Target: protein archease from Bacteria candidate phyla (the sequence may be one domain of it): MEYRLLDDTGDLGIEVKGEDFSKLFENLGNSIYDIMLKREDVFISKIERDTLKEDSLEDLLIKFSNMIIYKLECKRFVGKIVKADFKKSKKFFVVDYKIFGERFVPSRHFIKNVFKAATYHNFEMVEDEKYKKVKIYFDL

Starting binder, a nanobody numbered sequentially along its chain: QVQLQESGGGLVQPGGSLRLSCAASGSTSGIIFMGWYRQPPGKQREWVATITDDDIKVYADSVKGRFAISRDNAKNTVYLQMNDLKPEDTAVYYCNALKGDDDSWGQGTQVTVSS

Predicted complex (target, then binder):
């Protein structure tokens, strides 16, 4: 549910929290869709699913965010609900995701913000005993 | 190719329960997910719940904790258990199924929640 918009200096930043990393990825994905488009107008007629892995959590979070932007820009896919399952192996950080949504329909879907990319600019990651938190900025 | 038939609608008092059924027939092999939508009087159709072929269940915020979607694969039937019904749940409820790129829809069943 919760994300917070950060100071606007020409880029858009968000702060997202989760009880664990799986929930952090879910909240991040849902927040990105909520900012990019009017999610209440999105139906579920397609599921996009895959596995992403990286050597670092920062790279994985940025890759995951850019995957969502890519799916809208290149695959014309709009997401309604994001589910994620995070795993850490000995060598990699892994997220399995499912995004419930549909193909973009111009007469029904409204794009609120056009993102070019999620960037490493001012990226922050905070982990305490009970919560995971990330700050990510997007080029518009 | 997939035929869907809803049943179980009716008139119920607030706080009551109903169970909707959606039986799938025809070429049902390869259905990826099934789900429920509803159209309240004078409003646009809205998503309610979806169940995937690997039993992942997702719900609209307005029904979480009150509605439960389930499946009986032997009968090719998906159910929507609706508890603690409210007047705002009044709508025609539609079942859908996705196979390949094709959406199939039922004809709908009326649910009316009225005191």
């Amino acid at each position: 549910m919760e994300y917070r918009l950060l100071d606007d200096t020409g880029d858009l930043g968000i702060e997202v929290k989760g009880e664990d990393f799986s929930k952090l990825f879910e909240n991040l994905g849902n927040s990105i869709y909520d900012i990019m488009l009017k999610r209440e107008d999105v139906f579920i007629s397609k599921i996009e699913r895959d596995t992403l892995k990286e050597d670092s959590l920062e790279d994985l979070l940025i890759k995951f965010s850019n995957m969502i932007i890519y799916k809208l820009e290149c695959k014309r896919f709009v997401g309604k609900i994001v589910k994620a399952d995070f795993k850490k192996s000995k060598k990699f950080f892994v997220v399995d995701y499912k995004i419930f949504g549909e193909r973009f329909v111009p007469s029904r879907h409204f794009i609120k913000n056009v993102f070019k990319a999620a960037t490493y600019h001012n990226f922050e990651m905070v982990e305490d005993e009970k919560y995971k938190k990330v700050k990510i900025y997007f080029d518009l | 190719q997939v035929q869907l038939q809803e049943s179980g609608g009716g008139l119920v008092q607030p706080g009551g329960s109903l169970r909707l059924s959606c039986a799938a027939s025809g070429s049902t092999s390869g259905i990826i997910f099934m789900g429920w939508y509803r159209q309240p009087p004078g409003k646009q159709r809205e998503w309610v719940a979806t169940i995937t072929d690997d039993d992942i269940k997702v719900y609209a915020d307005s029904v979480k904790g009150r509605f439960a979607i389930s499946r009986d694969n032997a009968k090719n039937t998906v159910y929507l258990q609706m508890n603690d019904l409210k007047p705002e749940d009044t709508a025609v409820y539609y079942c859908n199924a996705l196979k390949g790129d094709d959406d199939s829809w039922g004809q709908g069943t009326q649910v009316t929640v009225s005191s």

All structures and effects on binding described here are computed estimates, untested by experiment.

## Mutant 1: L98V

Q: Does the L98V mutant hold onto the target as well as the starting design?

A: Yes, and it is predicted to hold on even better. The binder's Leu98, in CDR3, only grazes the target's Ser45 and Lys46, whereas Val98 rests against Ser45. The shorter, branched side chain may fit more neatly beside this strand. L98V is kept, and this mutant becomes the reference, the best design so far.

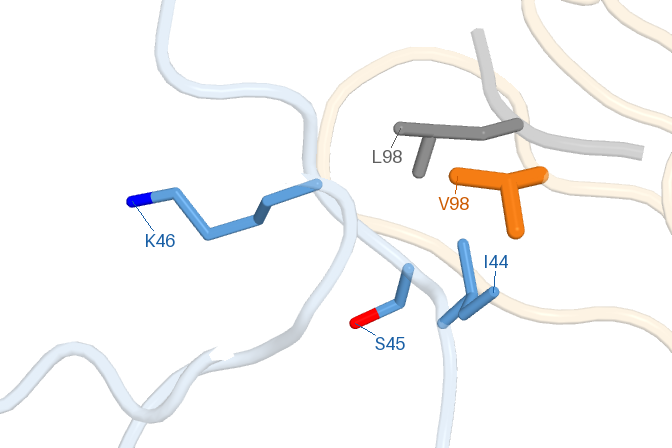
L98V near the target's Ile44, Ser45 and Lys46, with the old side chain gray, the new one orange and target residues blue. These views use one predicted model apiece and draw its polar contacts as dashes; some don't hold up in repeat predictions, and the text doesn't count them.

## Mutant 2: V58Q

Q: Would V58Q leave the binder binding any differently from the reference?

A: Yes, far more weakly, by prediction. The binder's Val58, in CDR2, lies against the target's Ile81 and Phe100. With glutamine there, no reliable complex emerges. A longer, polar side chain probably suits these hydrophobic neighbors poorly, and Val58 stays.

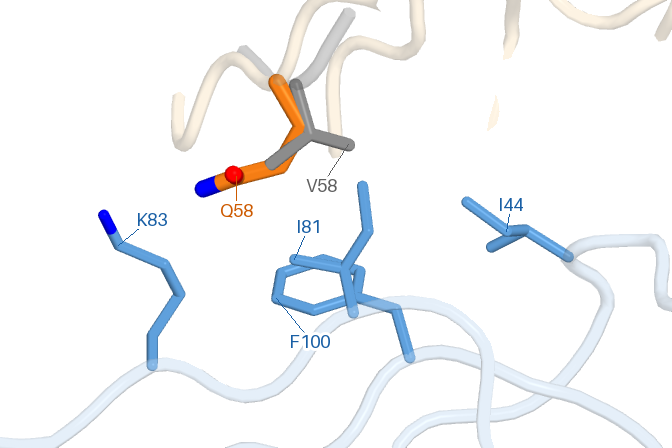
V58Q with the target's Ile44, Ile81, Lys83 and Phe100.

## Mutant 3: F33L/D54Q

Q: Does F33L/D54Q outperform the reference?

A: It does, in predicted binding. In CDR1, Phe33 contacts the target's Ser45, Lys46 and Ile47, while Leu33 contacts Ile44, Ser45 and Ile47, trading the lysine for a second isoleucine. In CDR2, Asp54 only brushes the target's Arg49, and Gln54 has no lasting partner. Leucine between two isoleucines is a plausible hydrophobic match, but the replacements arrive together, so neither can be given the credit. Both enter the reference.

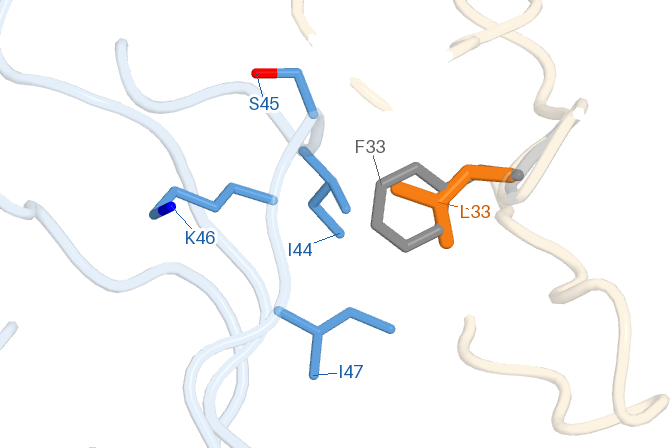
F33L beside the target's Ile44, Ser45, Lys46 and Ile47.

## Mutant 4: T52I

Q: What's the likely effect of T52I?

A: Likely a loss in binding. The binder's Thr52, in CDR2, touches the target's Phe100, and Ile52 reaches Ile47 as well. Its neighbors shift, however: Leu33 loses the target's Ile47, Val58 loses Ile81, and Ile56 trades Lys98 for Phe100. The binder's Lys64 also comes close to the target's Lys83, a pairing of like charges. The extra bulk seems to cost more around it than it gains locally, so Thr52 stays.

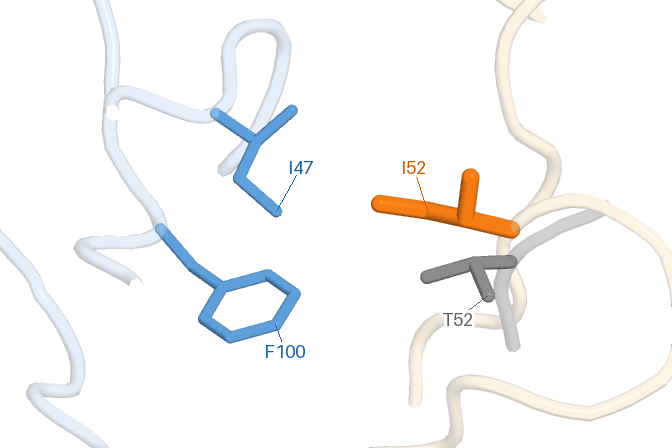
T52I with the target's Ile47 and Phe100.

## Mutant 5: V58Y

Q: Does the V58Y mutant still grip the target as well as the reference?

A: No, its predicted grip is much poorer. Valine's contacts with the target's Ile81 and Phe100 give way to an uncertain binding arrangement. Tyrosine could in principle pair with a phenylalanine ring, but it may be too large here. Together with V58Q, this suggests a need for something compact and nonpolar, and valine is retained.

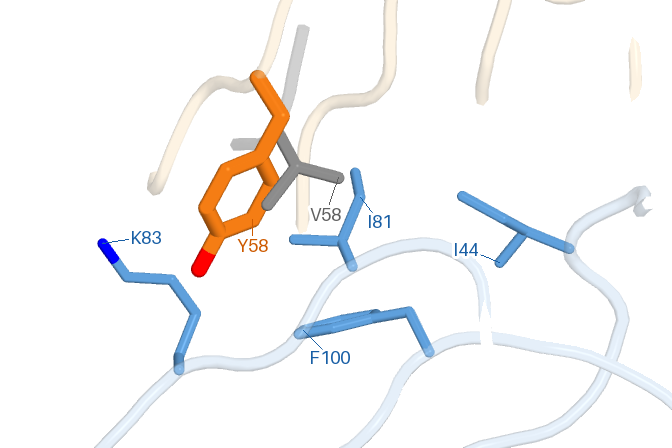
V58Y among the target's Ile44, Ile81, Lys83 and Phe100.

## Mutant 6: L33Q/T52R

Q: Would L33Q/T52R change how well the binder binds?

A: Yes, it is expected to bind much more weakly. In the reference, Leu33 covers the target's Ile44, Ser45 and Ile47, and Thr52 meets Phe100. The mutant cannot be placed on the target with confidence. It brings a polar amide and a long, positive side chain to a largely hydrophobic surface, and either or both could be responsible. Neither is kept.

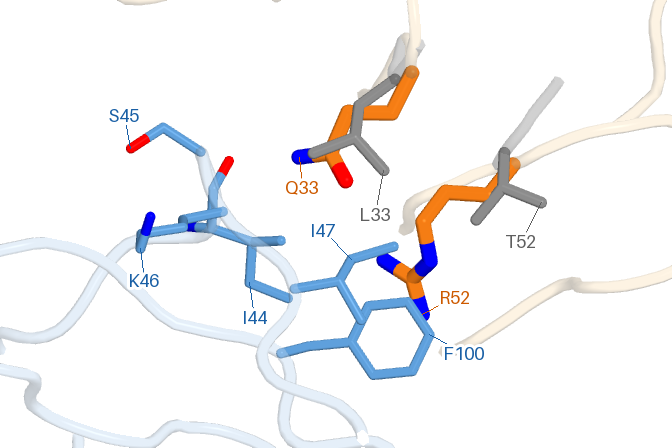
L33Q/T52R laid onto the earlier design's pose, with the target's Ile44, Ser45, Ile47 and Phe100.

## Mutant 7: L33D

Q: Is it fair to say that L33D beats the reference?

A: No, it falls far behind in predicted binding, and no dependable binding position is found. Aspartate is short and charged, so it is a poor substitute for leucine against the target's Ile44 and Ile47. Shielding its charge from water there would probably be costly, and the nearby target Lys46 does not appear to compensate. Leu33 stays.

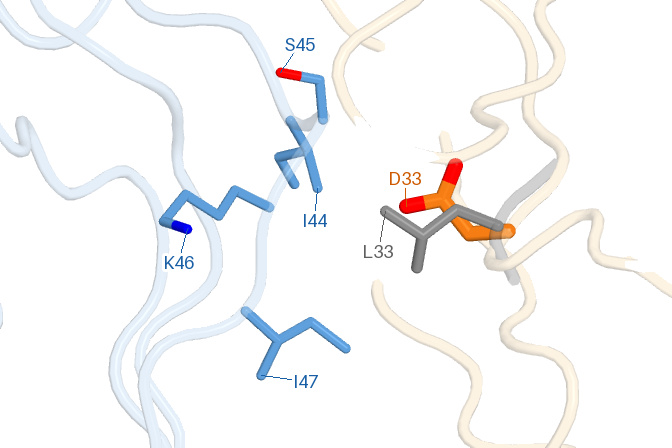
L33D laid onto the earlier design's pose, beside the target's Ile44, Ser45, Lys46 and Ile47.

## Mutant 8: N96F

Q: What is N96F likely to do?

A: It is likely to cause a large loss in binding. The binder's Asn96, in CDR3, makes only glancing contact with the target's Ile44. A phenylalanine might seem a better partner for isoleucine, yet the mutant yields no convincing complex. There may be too little room for the ring, though the contacts do not establish this. Asn96 is retained.

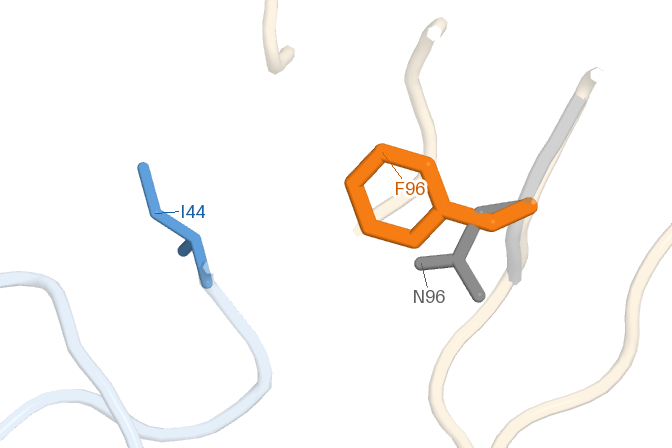
N96F laid onto the earlier design's pose, near the target's Ile44.

## Mutant 9: L33K

Q: Does the binder hold on as well with L33K?

A: No, it is predicted to hold on far less well, with no settled placement on the target. Lysine puts a positive charge where leucine meets the target's Ile44, Ser45 and Ile47, and close to the target's own Lys46. Since aspartate also fares badly, the trouble is probably the loss of a hydrophobic partner, whichever charge replaces it. The reference is unchanged.

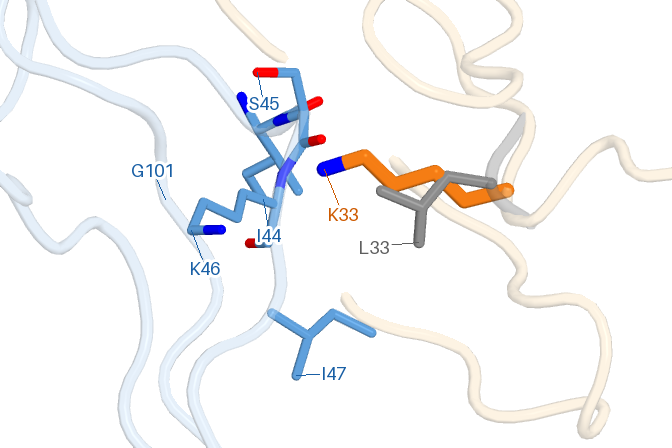
L33K laid onto the earlier design's pose, with the target's Ile44, Ser45, Lys46, Ile47 and Gly101.

## Mutant 10: V98L

Q: Would V98L make any difference to binding?

A: Yes, computed binding is far weaker. Restoring the original leucine removes the valine that sits against the target's Ser45, and the binder's position becomes uncertain. This agrees in direction with the first mutant. Leucine does allow a modeled complex in the starting design, however, and the contacts do not explain why it is so costly alongside F33L/D54Q. Val98 stays.

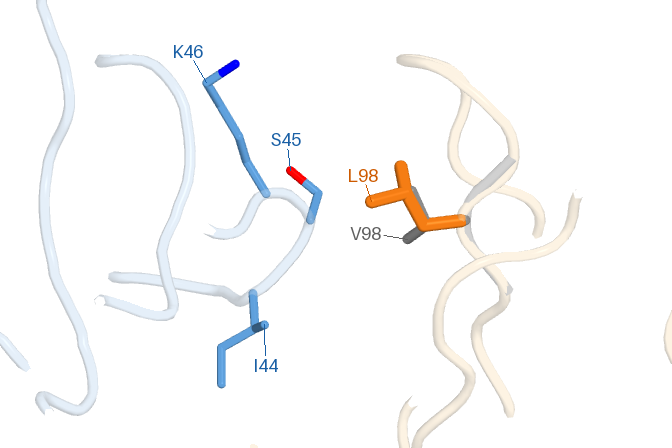
V98L laid onto the earlier design's pose, near the target's Ile44, Ser45 and Lys46.

## Mutant 11: V98T

Q: Is V98T an improvement on the reference?

A: No, it is predicted to underperform. Threonine has nearly valine's shape and keeps the contact with the target's Ser45, so the contacts alone do not explain the drop. Its hydroxyl replaces a methyl group and may be harder to bury. Comparing the three residues at this binder position suggests that compact shape matters most and nonpolar character helps. Valine is kept.

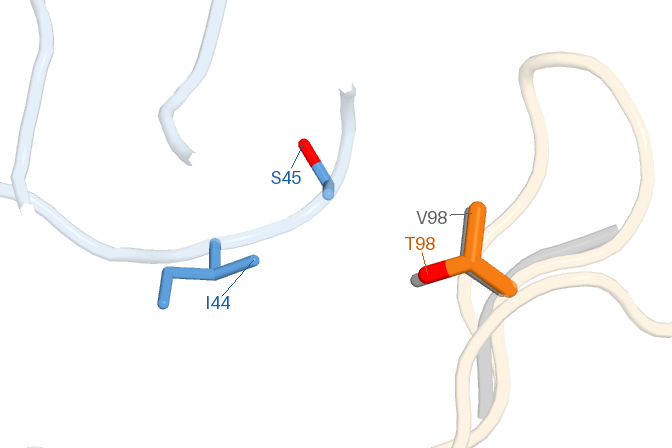
V98T beside the target's Ile44 and Ser45.

## Mutant 12: L33N

Q: What effect can be expected from L33N?

A: A large loss in binding is expected. Asparagine is close to leucine in size and uncharged, yet the contacts with the target's Ile44, Ser45 and Ile47 give way to a complex too uncertain to interpret. Polarity alone therefore seems enough to upset this site. Leu33 remains.

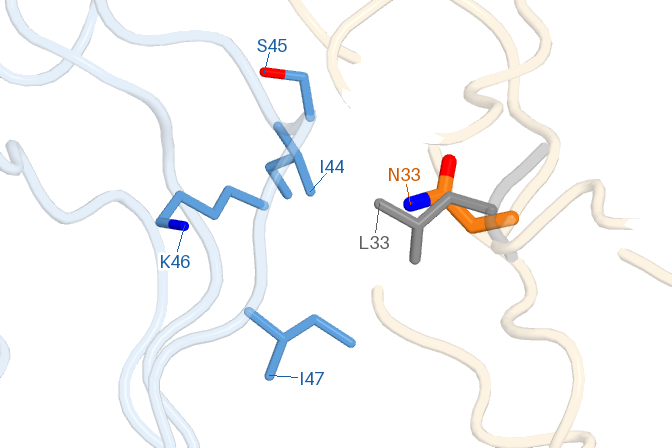
L33N laid onto the earlier design's pose, with the target's Ile44, Ser45, Lys46 and Ile47.

## Mutant 13: T50E

Q: Does the T50E mutant keep its hold on the target?

A: Its predicted hold is much weaker. The binder's Thr50, in CDR2, leans on the target's Ile44. Glu50 instead forms a salt bridge with the target's Lys98, but with the binder docked differently. A long, charged side chain probably cannot be accommodated beside Ile44, and the new ion pair does not appear to make up for the original fit. Thr50 stays.

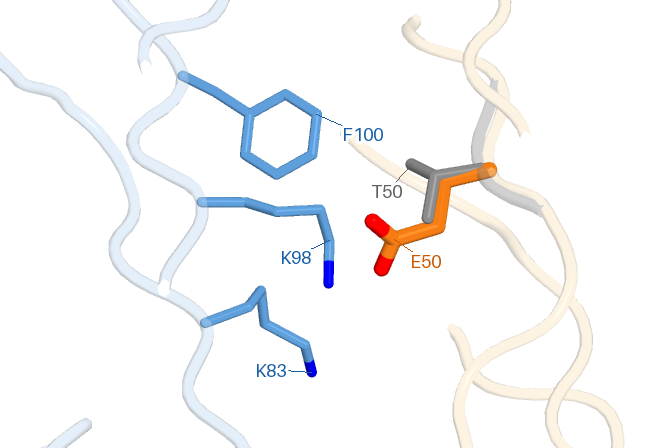
T50E with the target's Lys83, Lys98 and Phe100, the old binder laid onto the new pose.

## Mutant 14: T50A/N96G

Q: Would T50A/N96G bind any differently from the reference?

A: Yes, far more weakly according to the prediction, which finds no trustworthy arrangement. The binder's Thr50 and Asn96 both meet the target's Ile44, the latter only lightly. Shrinking both may leave that isoleucine poorly enclosed, and glycine may also loosen the binder's backbone. Their separate effects are unknown, and neither replacement is carried forward.

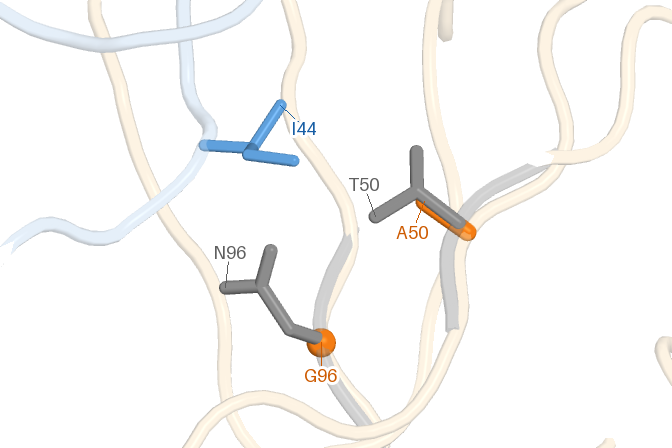
T50A/N96G laid onto the earlier design's pose, around the target's Ile44.

## Mutant 15: L33Y/T50F

Q: Does L33Y/T50F bind better than the reference?

A: No, it is predicted to do far worse, and how it would sit on the target is unclear. The binder's Leu33 and Thr50 both touch the target's Ile44, so two aromatic rings may crowd that space. Phenylalanine is tolerated at position 33 in the starting design, so a ring there is not excluded in itself. The loss cannot be assigned to one replacement, and both are dropped.

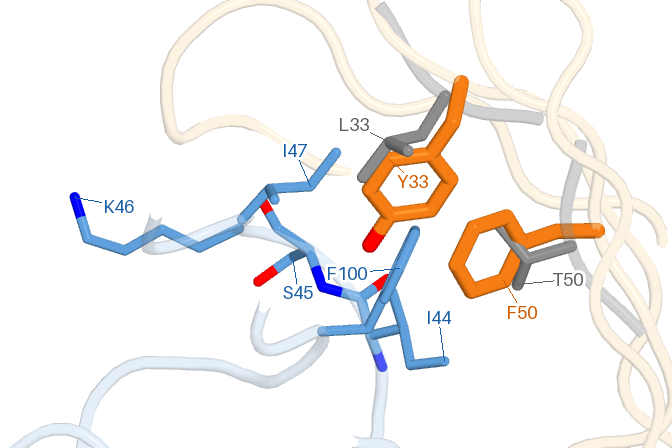
L33Y/T50F laid onto the earlier design's pose, with the target's Ile44, Ser45, Ile47 and Phe100.

## Mutant 16: T50Q

Q: What's the likely result of T50Q?

A: Likely a large loss in binding. Threonine's contact with the target's Ile44 is exchanged for a hydrogen bond from Gln50 to the target's Lys98, again in a different docking arrangement. Neutral glutamine behaves much like glutamate, which points to length and polarity more than charge. Thr50 is retained.

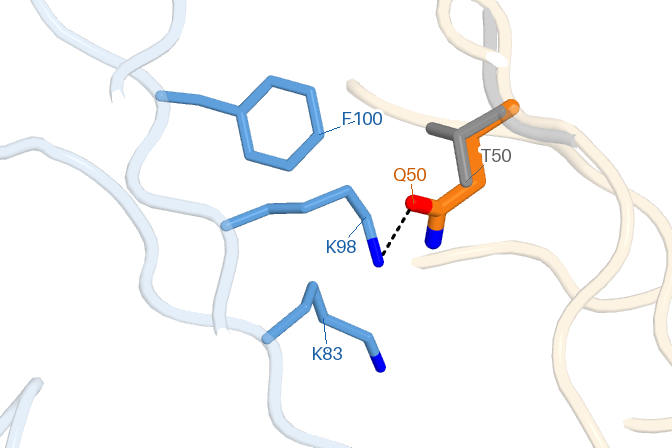
T50Q with the target's Lys83, Lys98 and Phe100, the old binder laid onto the new pose.

## Mutant 17: I56E

Q: Does the I56E mutant hold onto the target as well as the reference?

A: Yes, and better still by prediction. The binder's Ile56, in CDR2, lies against the target's Lys98. Glu56 keeps that contact and adds salt bridges to both Lys98 and Arg49. Meanwhile, the binder's Thr52 shifts from the target's Phe100 to Ile47. Unlike at position 50, glutamate here seems to reach positive partners while preserving the overall fit. I56E is kept.

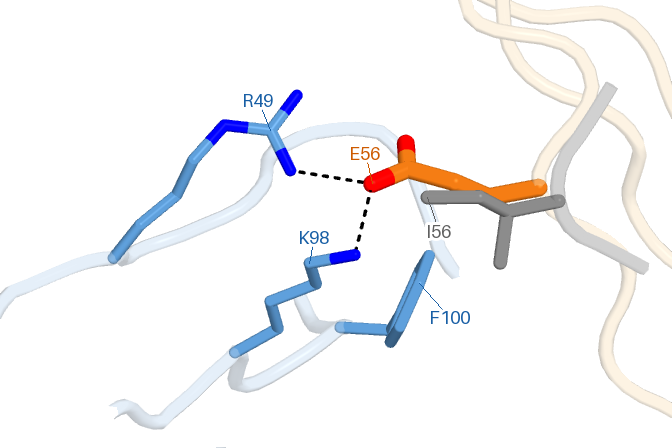
I56E with the target's Arg49, Lys98 and Phe100.

## What the target wants

The best design overall carries F33L/D54Q/I56E/L98V. It is predicted to bind far better than the starting design, with a confidently modeled interface.

Final sequence: QVQLQESGGGLVQPGGSLRLSCAASGSTSGIILMGWYRQPPGKQREWVATITDQDEKVYADSVKGRFAISRDNAKNTVYLQMNDLKPEDTAVYYCNAVKGDDDSWGQGTQVTVSS

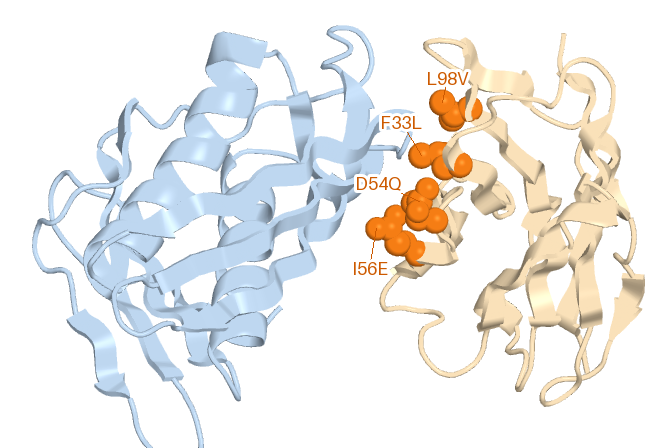
The final complex, with the target pale blue, the binder pale orange and the side chains that differ from the start as orange spheres.

The modeled interface rests partly on binder framework residues that no mutant tests. Tyr37, Arg45 and Trp105 gather around the target's loop residue Phe43, and Tyr37 hydrogen-bonds to the backbone of Ile44. The binder's Trp47 contacts the target's Ile44, Lys80 and Ile81.

Around these, the predictions favor modestly sized side chains on the binder: hydrophobic leucine at 33 against the target's Ser45 and Ile47, valine at 58 against Ile81 and Phe100, and valine at 98 against Ser45. They favor keeping threonine at 50 and 52, beside the target's Ile44 and Ile47, and asparagine at 96. Negative charge is favored at binder position 56, where glutamate reaches the target's Arg49 and Lys98. Gln54 is retained without evidence of a benefit of its own.

The predictions disfavor polar or charged residues at binder position 33, long polar ones at 50, threonine at 98, and larger side chains at 52, 58, 96 and 98. A new contact or salt bridge appears to help only when the surrounding fit survives.